# Antibody Fv replacements against a pyridoxamine kinase domain protein

Target, pyridoxamine kinase domain protein: MVKHLARAGYSRDRFEMLLVTADEAWHISRPLVDFGMRQPVGVGDVTSGLLLVKLLQGATLQEALEHVTAAVYEIMVTTKAMQEYELQVVAAQDRIAKPEHDFSATKL

Starting Fv, with heavy (HC) and light (LC) chains each numbered sequentially: VH: EVQLVESGGGLVQPGGSLRLSCAASGFTFSDYPMHWVRQATGKGLEWVSGINILGITNYPDSVKGRFTISRENAKNSLYLQMNSLRAGDTAVYYCARLESGFSSSRRLRDVWGQGTTVTVSS VL: DIQMTQSPSTLSASVGDRVTITCRASQSNIYGVAWYQQKPGKAPKLLIYKDDRLASGVPSRFSGSGSGTEFTLTISSLQPDDFATYYCKQYYFPHTFGQGTKVEIK

Modelled complex:
Amino acid sequence: MVKHLARAGYSRDRFEMLLVTADEAWHISRPLVDFGMRQPVGVGDVTSGLLLVKLLQGATLQEALEHVTAAVYEIMVTTKAMQEYELQVVAAQDRIAKPEHDFSATKL
Amino acid sequence: EVQLVESGGGLVQPGGSLRLSCAASGFTFSDYPMHWVRQATGKGLEWVSGINILGITNYPDSVKGRFTISRENAKNSLYLQMNSLRAGDTAVYYCARLESGFSSSRRLRDVWGQGTTVTVSS
Amino acid sequence: DIQMTQSPSTLSASVGDRVTITCRASQSNIYGVAWYQQKPGKAPKLLIYKDDRLASGVPSRFSGSGSGTEFTLTISSLQPDDFATYYCKQYYFPHTFGQGTKVEIK
């Protein structure tokens, strides 16, 4: 059971997350996507929702965390490229399914 | 070393029931989705059940309502309860830790047992 | 459900031949396919996952390609160890395998 999923660390250039269960902790990072003064909302909700979907589809916890980190990165990049502040999940949908970037989780 | 060992196969009459077991070793069992795959003699592979790390199960229509997959993580064990058995369920049943399609790791490997035989015959 | 159709069902080949096996999905398959090798009396062995990624310990003469509805397994130079039956599998629930392609010695 996942007990905690939250941003970790204080890097200016990276977005870092911890995933904590009863027995394990995982760390992952991606490039921070900066929107300046106005930031999109709902990143946490999308992340949690996609994580649940991947676990239901039969991913391991590591696989789900890695996939979701890549998928959220694609959403953020797509949203910024469209000059939007609402997360562009539909526009990014193919890249959510097969992200173009790989990020590796580290077990702590 | 990573191993999966099935047991519980045998001869059973149509309409009967049988429970298969799979003992896992050499890896953290609770971290992985687990599956059952069967193969009738001279036939292809058929996926018959999966259970994810949340304990949610999935089945094809051919066995839905008759087969129940379960796991006991504390015992590193996977089970398949098979009810209302038919001649068409006669097969070798494999316990498997299948690649999920979501891994970013290179050079990934499945883990399969050697199978246990179920024969459904009058 | 997604049906996976393999062709050919049986293939006769000689050592050194380039062998190509095709798998077609009944609908677009954005999660891709895996390829398995199976020898008589043995459990299947994963060769390729996520369309084109080589599984651990699999020789580089095996390769995969394809997307959408059509996927291909290629053996660049067939070796004696490669005479076996090959299956594709897709990842949507329920998981489904192709019917198999038996590669036999000519």
């Amino acid at each position: 059971m996942v007990k905690h999923l939250a941003r970790a660390g204080y890097s200016r250039d990276r977005f870092e997350m911890l995933l904590v269960t009863a027995d394990e902790a995982w760390h992952i990072s991606r490039p921070l996507v900066d929107f300046g003064m106005r930031q999109p909302v709902g990143v946490g909700d999308v992340t949690s929702g996609l994580l649940l979907v991947k676990l239901l589809q039969g991913a391991t916890l590591q696989e789900a965390l890695e996939h979701v980190t890549a998928a959220v990165y694609e959403i953020m990049v797509t949203t910024k490229a469209m000059q939007e502040y609402e997360l562009q999940v539909v526009a990014a949908q193919d890249r959510i399914a097969k992200p173009e970037h790989d990020f590796s989780a580290t077990k702590l | 070393e990573v191993q999966l060992v099935e047991s519980g196969g045998g001869l059973v009459q149509p309409g009967g029931s049988l429970r298969l077991s799979c003992a896992a070793s050499g890896f953290t069992f609770s971290d992985y989705p687990m599956h059952w795959v069967r193969q009738a003699t001279g036939k292809g592979l058929e996926w018959v059940s999966g259970i994810n790390i949340l304990g949610i199960t999935n089945y094809p229509d051919s066995v839905k309502g008759r087969f129940t997959i379960s796991r006991e993580n504390a015992k590193n064990s996977l089970y398949l309860q098979m009810n209302s058995l038919r001649a068409g369920d006669t097969a070798v049943y494999y316990c498997a830790r299948l690649e999920s399609g979501f891994s970013s790791s290179r050079r990934l490997r499945d883990v399969w047992g050697q199978g246990t035989t179920v024969t459904v015959s009058s | 459900d997604i049906q996976m159709t393999q062709s050919p069902s049986t293939l006769s080949a000689s050592v050194g031949d380039r062998v190509t096996i095709t798998c077609r999905a009944s609908q677009s398959n954005i999660y891709g396919v895996a390829w398995y090798q199976q020898k008589p009396g043995k459990a299947p062995k994963l060769l390729i996952y996520k369309d084109d990624r080589l599984a651990s310990g699999v020789p580089s003469r095996f390769s995969g390609s394809g997307s959408g509805t059509e996927f291909t397994l290629t053996i660049s130079s067939l070796q004696p160890d490669d005479f076996a039956t090959y299956y594709c599998k897709q990842y949507y629930f329920p998981h489904t395998f192709g019917q198999g392609t038996k590669v036999e010695i000519k």

Nothing was measured: all structures and binding effects here were computed predictions.

## The CDR loops around target K54 to E63

The first mutant was HC F102I/LC G32W. In the starting design, which served as the template, HC F102 lay against target K54, Q57 and A59, while LC G32 had no consistent contact. The pair was predicted to make binding much weaker. No reliable pose emerged, so the lost ring and the added tryptophan bulk remained equally plausible causes.

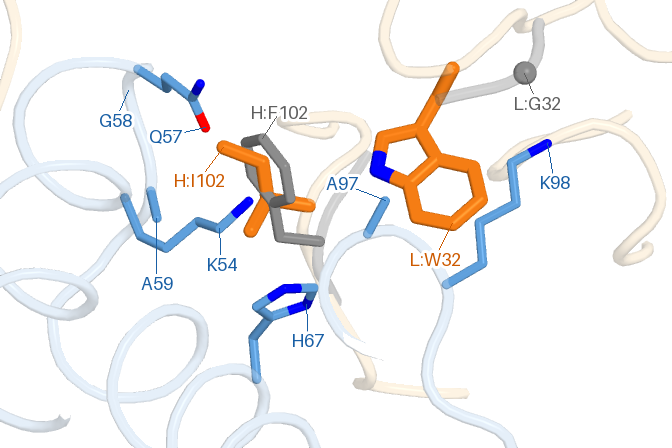
HC F102I/LC G32W near target K54, Q57 and A59, with old side chains gray, new ones orange and target residues blue. These views use one predicted model apiece and draw its polar contacts as dashes; a bond that most other predictions lack is treated as absent in the text.

HC P33I/S103W replaced a proline resting on target G58 and A59 and a serine touching target E63. Carrying these replacements, the Fv was predicted to bind far worse than the template. Its placement was uncertain; larger side chains may have crowded either site.

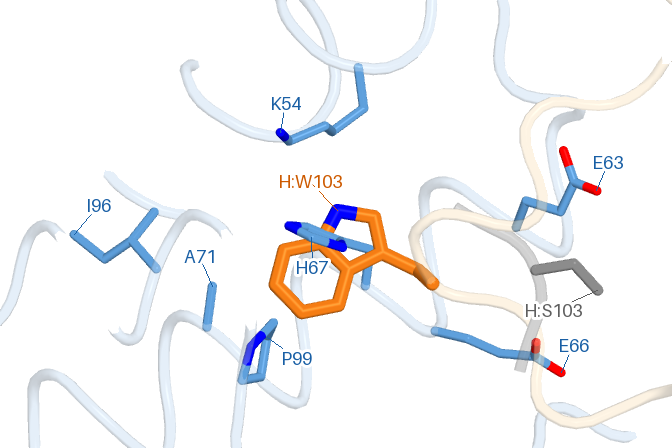
HC S103W, laid onto the template's pose, near target E63, E66 and H67.

HC F102Y/LC Y31L added a hydroxyl to the ring beside target K54, Q57 and A59 and removed the tyrosine hydrogen-bonded to target Q57. This left the modelled hold much looser, with no dependable pose. Leucine could not supply that bond, although the added hydroxyl may also have mattered.

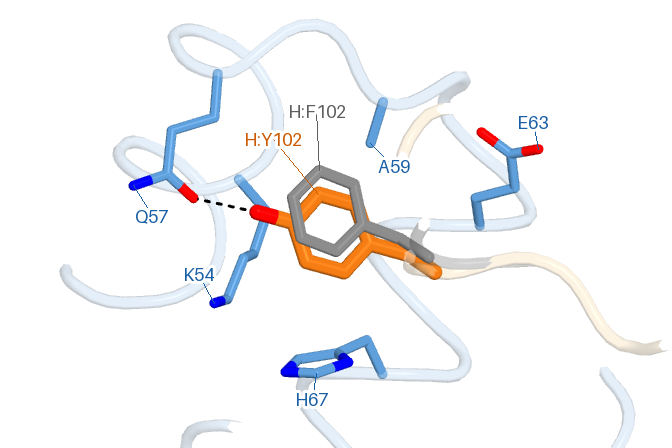
HC F102Y near target K54, Q57, A59 and E63.

In HC L54F/LC Y31F, phenylalanine replaced both the leucine against target L55 and L56 and the tyrosine bonded to target Q57. The prediction was for much weaker binding. The model could not place the Fv confidently, leaving open whether CDR-H2 bulk or the missing hydroxyl was responsible.

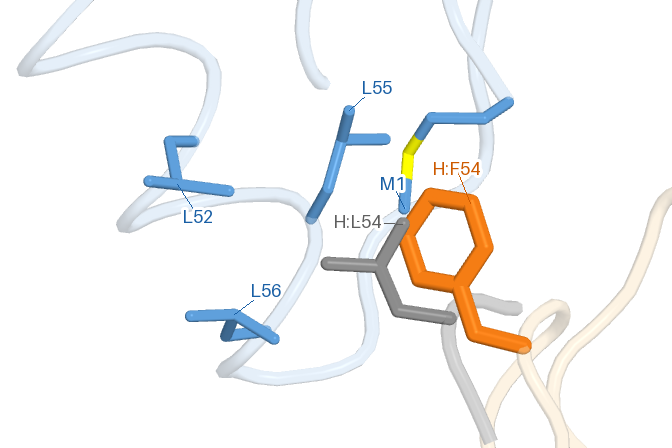
HC L54F near target M1, L52, L55 and L56.

HC D31V/I53T changed an aspartate close to the like charge of target E24 and an isoleucine nestled against target L55 and L61. The mutant was computed to bind far worse than the template and had no trustworthy pose. Any relief of repulsion was apparently insufficient, perhaps because threonine brought a hydroxyl to a hydrophobic patch.

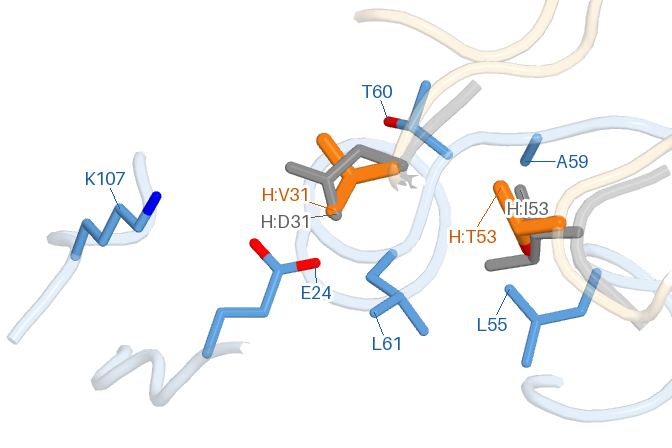
HC D31V/I53T near target E24, L55 and L61.

HC D31G/L54Y also removed the charge near target E24, together with the leucine touching target L55 and L56. It left the predicted grip far looser, and the pose unresolved. Both aromatic replacements at HC 54 had now accompanied large losses, suggesting limited room, though neither was tested alone.

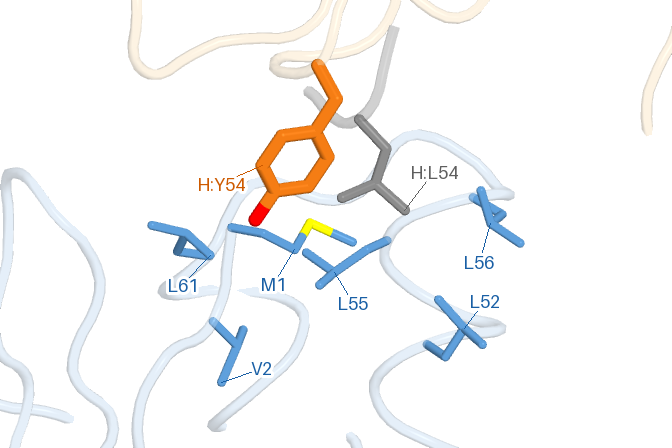
HC L54Y near target M1, L55 and L56.

HC Y32F/I53Q altered the side chains lying on target T60 and on target L55 and L61, respectively. By this prediction, binding would be much weaker. No pose was credible enough to read, but a polar glutamine seemed poorly suited to the target leucines.

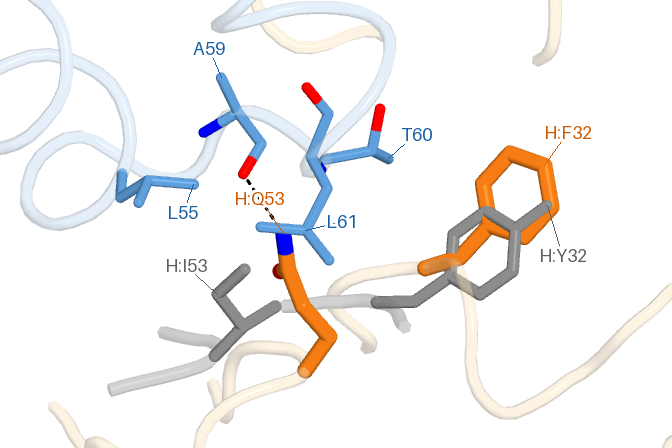
HC Y32F/I53Q near target L55, T60 and L61.

## CDR-H3 and its neighbors at target Q57 and E63

HC S100T/R107T replaced a serine hydrogen-bonded to target E63 and an arginine with no lasting target contact. With these threonines, the Fv was predicted to bind better, and it became the template. HC T100 kept the bond and packed against target G58, A59 and E63, while HC T107 touched target Q62 and also bonded to E63. Threonine probably suited this surface by pairing a hydroxyl for the carboxylate with a methyl for packing.

Elsewhere, HC T28 gained hydrogen bonds to target E24 and K107, and HC D31 a backbone bond to target L61. HC N52 lost its bonds to the target L55 and L56 backbone, and HC I56 left target L56. The gain could therefore have reflected a broader shift in fit.

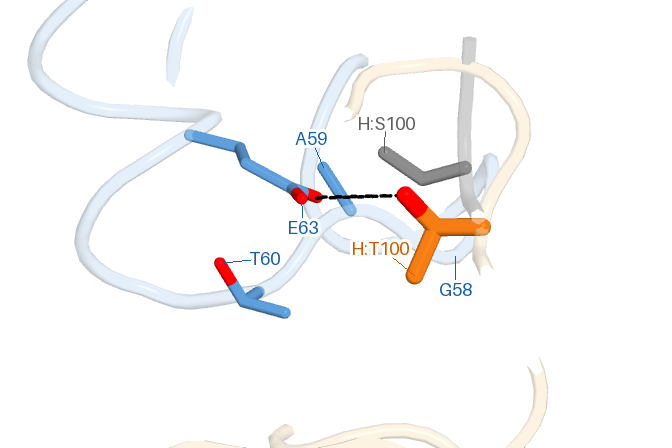
HC S100T near target G58, A59 and E63.

HC F102Q/S103Y changed the ring now spanning target Q57, G58, A59 and E63, and the serine now bonded to E63. The computed hold became much looser than the template's, with no convincing pose. As with tryptophan earlier, a large ring at HC 103 may not have fitted, but HC 102 had also lost its packing surface.

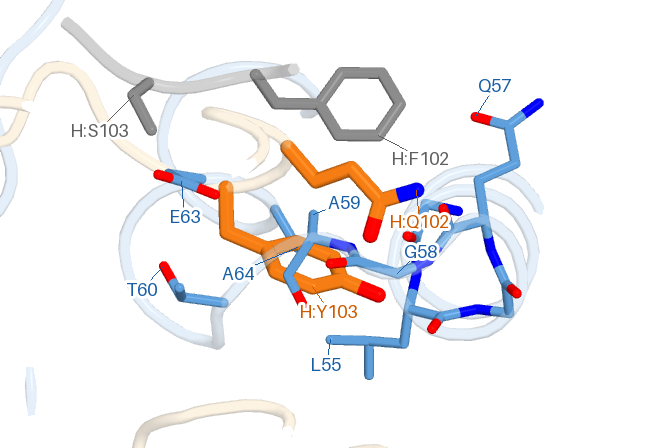
HC F102Q/S103Y, laid onto the template's pose, near target Q57, A59 and E63.

HC T100E/LC Y31K put charges in place of the hydrogen-bond partners of target E63 and Q57, respectively. Binding was predicted to be much weaker. The pose was indeterminate, though a glutamate facing target E63 would be expected to repel it.

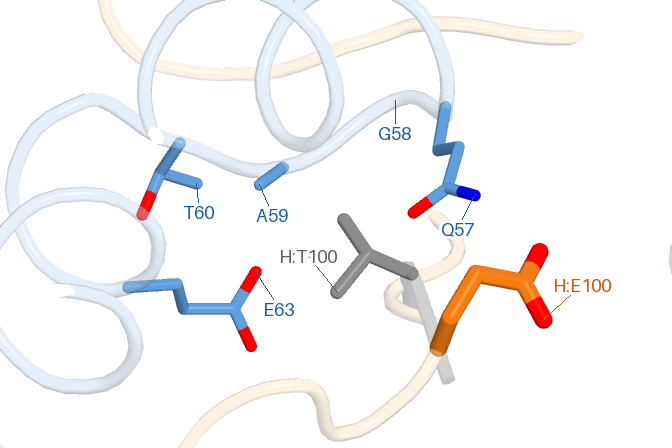
HC T100E near target G58, A59 and E63.

HC F102N/LC Y31F removed the ring covering target Q57 to A59 and E63, along with the hydroxyl bonded to target Q57. This mutant was modelled as binding worse than the template. HC N102 hydrogen-bonded to target K54 and still touched A59 and E63, while LC F31 merely leaned on target Q57. Bonds from HC T28, D31 and T107 to target E24, L61 and E63, respectively, disappeared. The new polar contact apparently did not repay these losses.

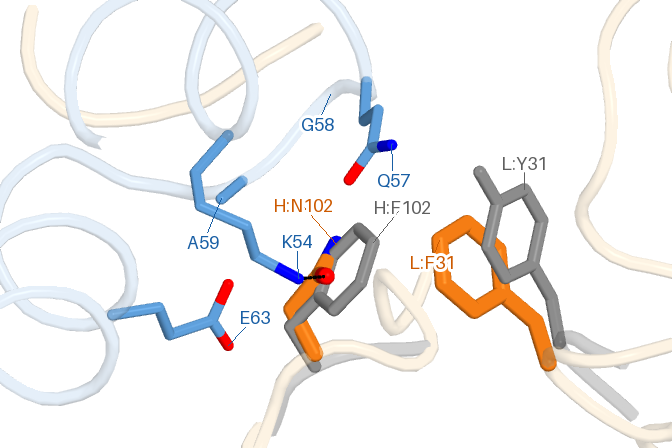
HC F102N/LC Y31F near target K54, Q57, A59 and E63.

HC Y32D/F102W replaced the tyrosine on target T60 and that same phenylalanine over target Q57 to A59 and E63. It left the predicted hold about as it was, and the template was kept. HC W102 packed against target K54, A59, E63 and H67, HC D32 only grazed T60, and LC Y31 lost its bond to target Q57. The broader ring may have offset the losses, or both replacements may have been nearly neutral.

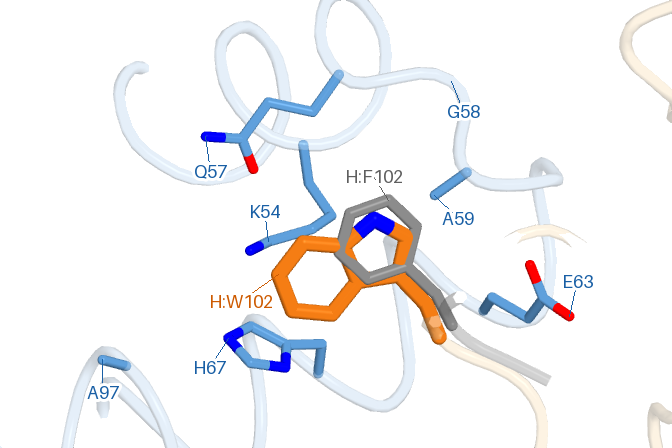
HC F102W near target K54, A59, E63 and H67.

## The HC loops at target E24, L55 and E66

HC D31S/L54P revisited the aspartate near target E24, which also packed and backbone-bonded with target L61, and the leucine touching target M1, L55 and L56. The model predicted stronger binding, and this mutant became the template. HC S31 hydrogen-bonded to target E24 while keeping the L61 contacts, and HC P54 stayed on target L55 and L56. HC N52 regained its bond to the target L56 backbone and HC I53 reached target T60, although HC P33 and T100 lost some packing and HC E99 approached the like charge of target E63. Turning repulsion into a hydrogen bond plausibly helped, as valine and glycine could not have done; proline may also have steadied CDR-H2.

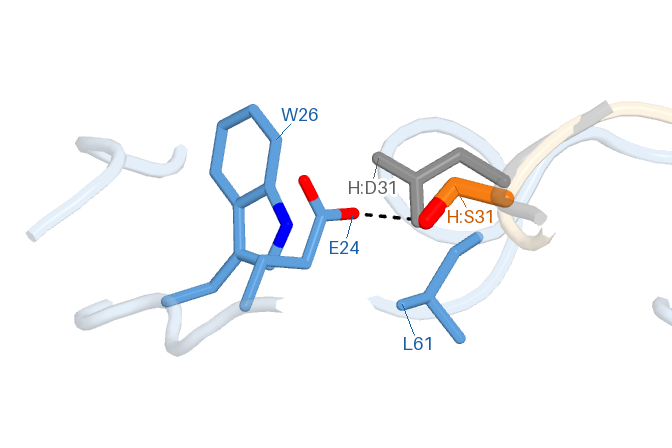
HC D31S near target E24, W26 and L61.

HC N52Y/S104G changed the asparagine bonded to the target L56 backbone and a serine that by then had no regular target contact. Carrying them, the Fv was expected to bind far worse than the template. HC Y52 rested on target G58 without the bond, HC G104 made no stable contact, and HC E99 was no longer close to target E63. The lost backbone bond was a likely cause, though glycine could also have loosened CDR-H3.

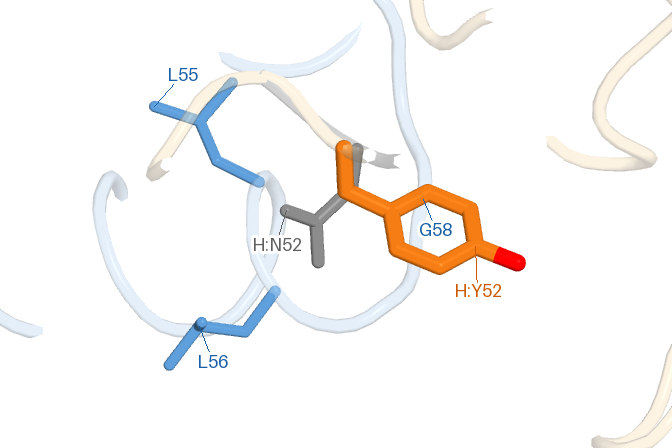
HC N52Y near target L55, L56 and G58.

HC S31I/R106P replaced the serine bonded to target E24 and an arginine that formed salt bridges with target E66 and D102 and a hydrogen bond with target S104. The modelled grip was left much looser. HC I31 retained only the target L61 contacts, HC P106 had no persistent partner, and HC T28 lost its bond to target K107. Stripping polar partners from acidic target residues at both sites probably explained the drop.

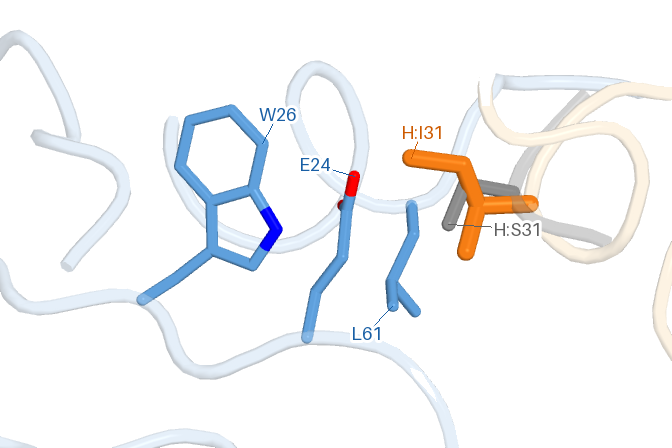
HC S31I near target E24, W26 and L61.

HC I53V/LC Y91N shortened the isoleucine against target L55, T60 and L61 and replaced a tyrosine with no steady hold on the target. On this prediction, binding would be stronger, so the mutant became the template. HC V53 touched only target L55, and LC N91 also stayed clear of the target. However, HC R106 gained a bond to the target F103 backbone, HC T107 re-engaged target Q62 and E63, and HC E99 no longer lay near E63. The replaced residues' own contacts did not explain the gain, which may have come indirectly from better seating of CDR-H3.

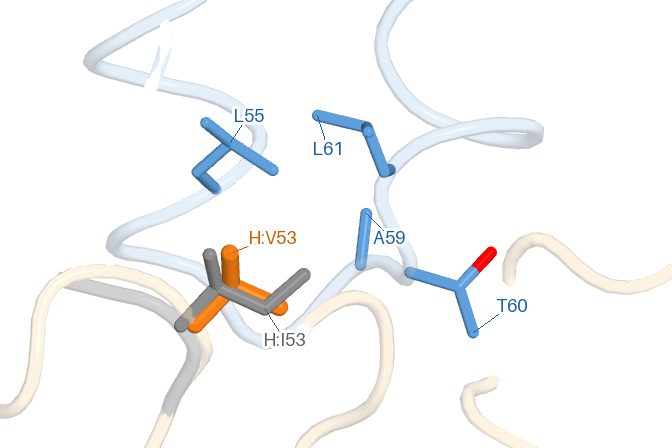
HC I53V near target L55, T60 and L61.

HC P54L/R106K restored leucine in place of the proline on target L55 and L56, and exchanged the arginine engaging target E66, D102, F103 and S104. The mutant was predicted to bind worse than the template. HC L54 touched the same leucines, but HC K106 kept only the bond to target S104, and HC T28 lost its packing on target D23. Positive charge alone seemed insufficient, probably because lysine lacks arginine's broad, multi-donor guanidinium group; losing the proline may have contributed.

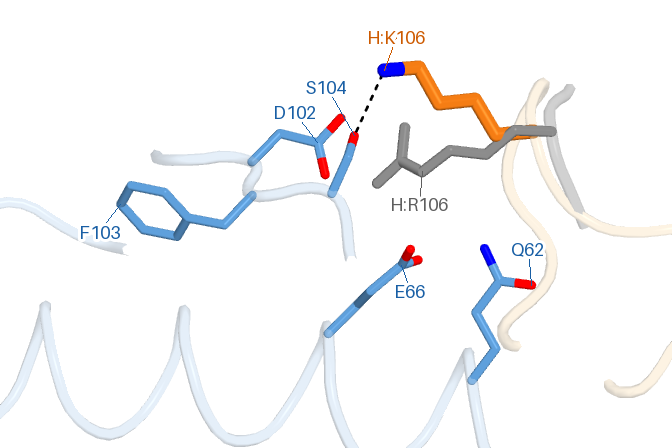
HC R106K near target E66, D102, F103 and S104.

HC N52A/P54A trimmed the asparagine bonded to the target L56 backbone and the proline on target L55 and L56. This left the computed hold far looser. HC A52 only brushed target L55, whereas HC A54 kept its packing and LC F93 gained contact with target Q57. The backbone bond was again a suspect, alongside greater CDR-H2 flexibility.

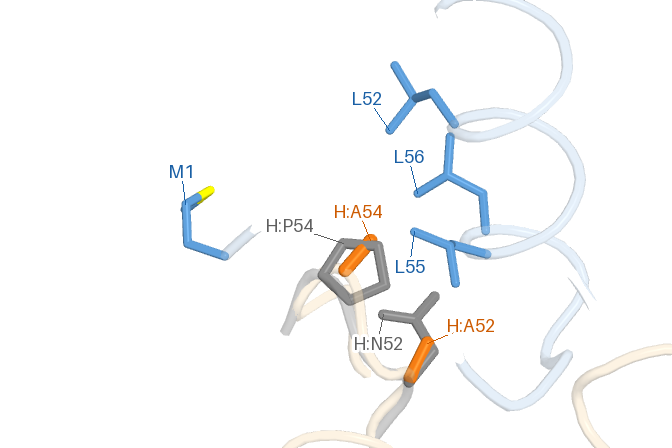
HC N52A/P54A near target L52, L55 and L56.

## The interface as a whole

The best design carried HC D31S/I53V/L54P/S100T/R107T and LC Y91N. It was predicted to bind far better than the starting Fv, with moderate confidence in the modelled interface.

Its sequence: VH: EVQLVESGGGLVQPGGSLRLSCAASGFTFSSYPMHWVRQATGKGLEWVSGINVPGITNYPDSVKGRFTISRENAKNSLYLQMNSLRAGDTAVYYCARLETGFSSSRTLRDVWGQGTTVTVSS VL: DIQMTQSPSTLSASVGDRVTITCRASQSNIYGVAWYQQKPGKAPKLLIYKDDRLASGVPSRFSGSGSGTEFTLTISSLQPDDFATYYCKQNYFPHTFGQGTKVEIK

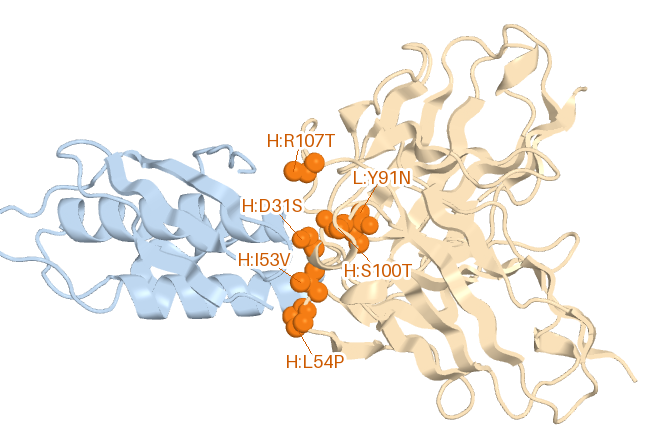
The final complex, with the target pale blue, the Fv pale orange and side chains differing from the start as orange spheres.

Because replacements came in pairs, individual preferences remained inferences. The predictions favored small hydroxyl-bearing residues facing the target's acidic groups: HC T28, S30 and S31 at target D23 and E24, and HC T100, S103 and T107 at target E63. They also favored arginine at HC 106, bridging target E66 and D102.

At target L55 and L56, the predictions favored compact nonpolar residues, HC V53 and P54, with HC N52 bonding to the backbone. HC Y32 and P33 covered target A59 and T60. HC 102 suited phenylalanine, or possibly tryptophan, over target K54 to E63, and LC Y31 supplied a hydroxyl for target Q57.

The combinations to avoid, on these predictions, included acids at HC 31 or 100, polar side chains at HC 53, large rings at HC 52, 54 or 103, and loss of HC N52 or R106.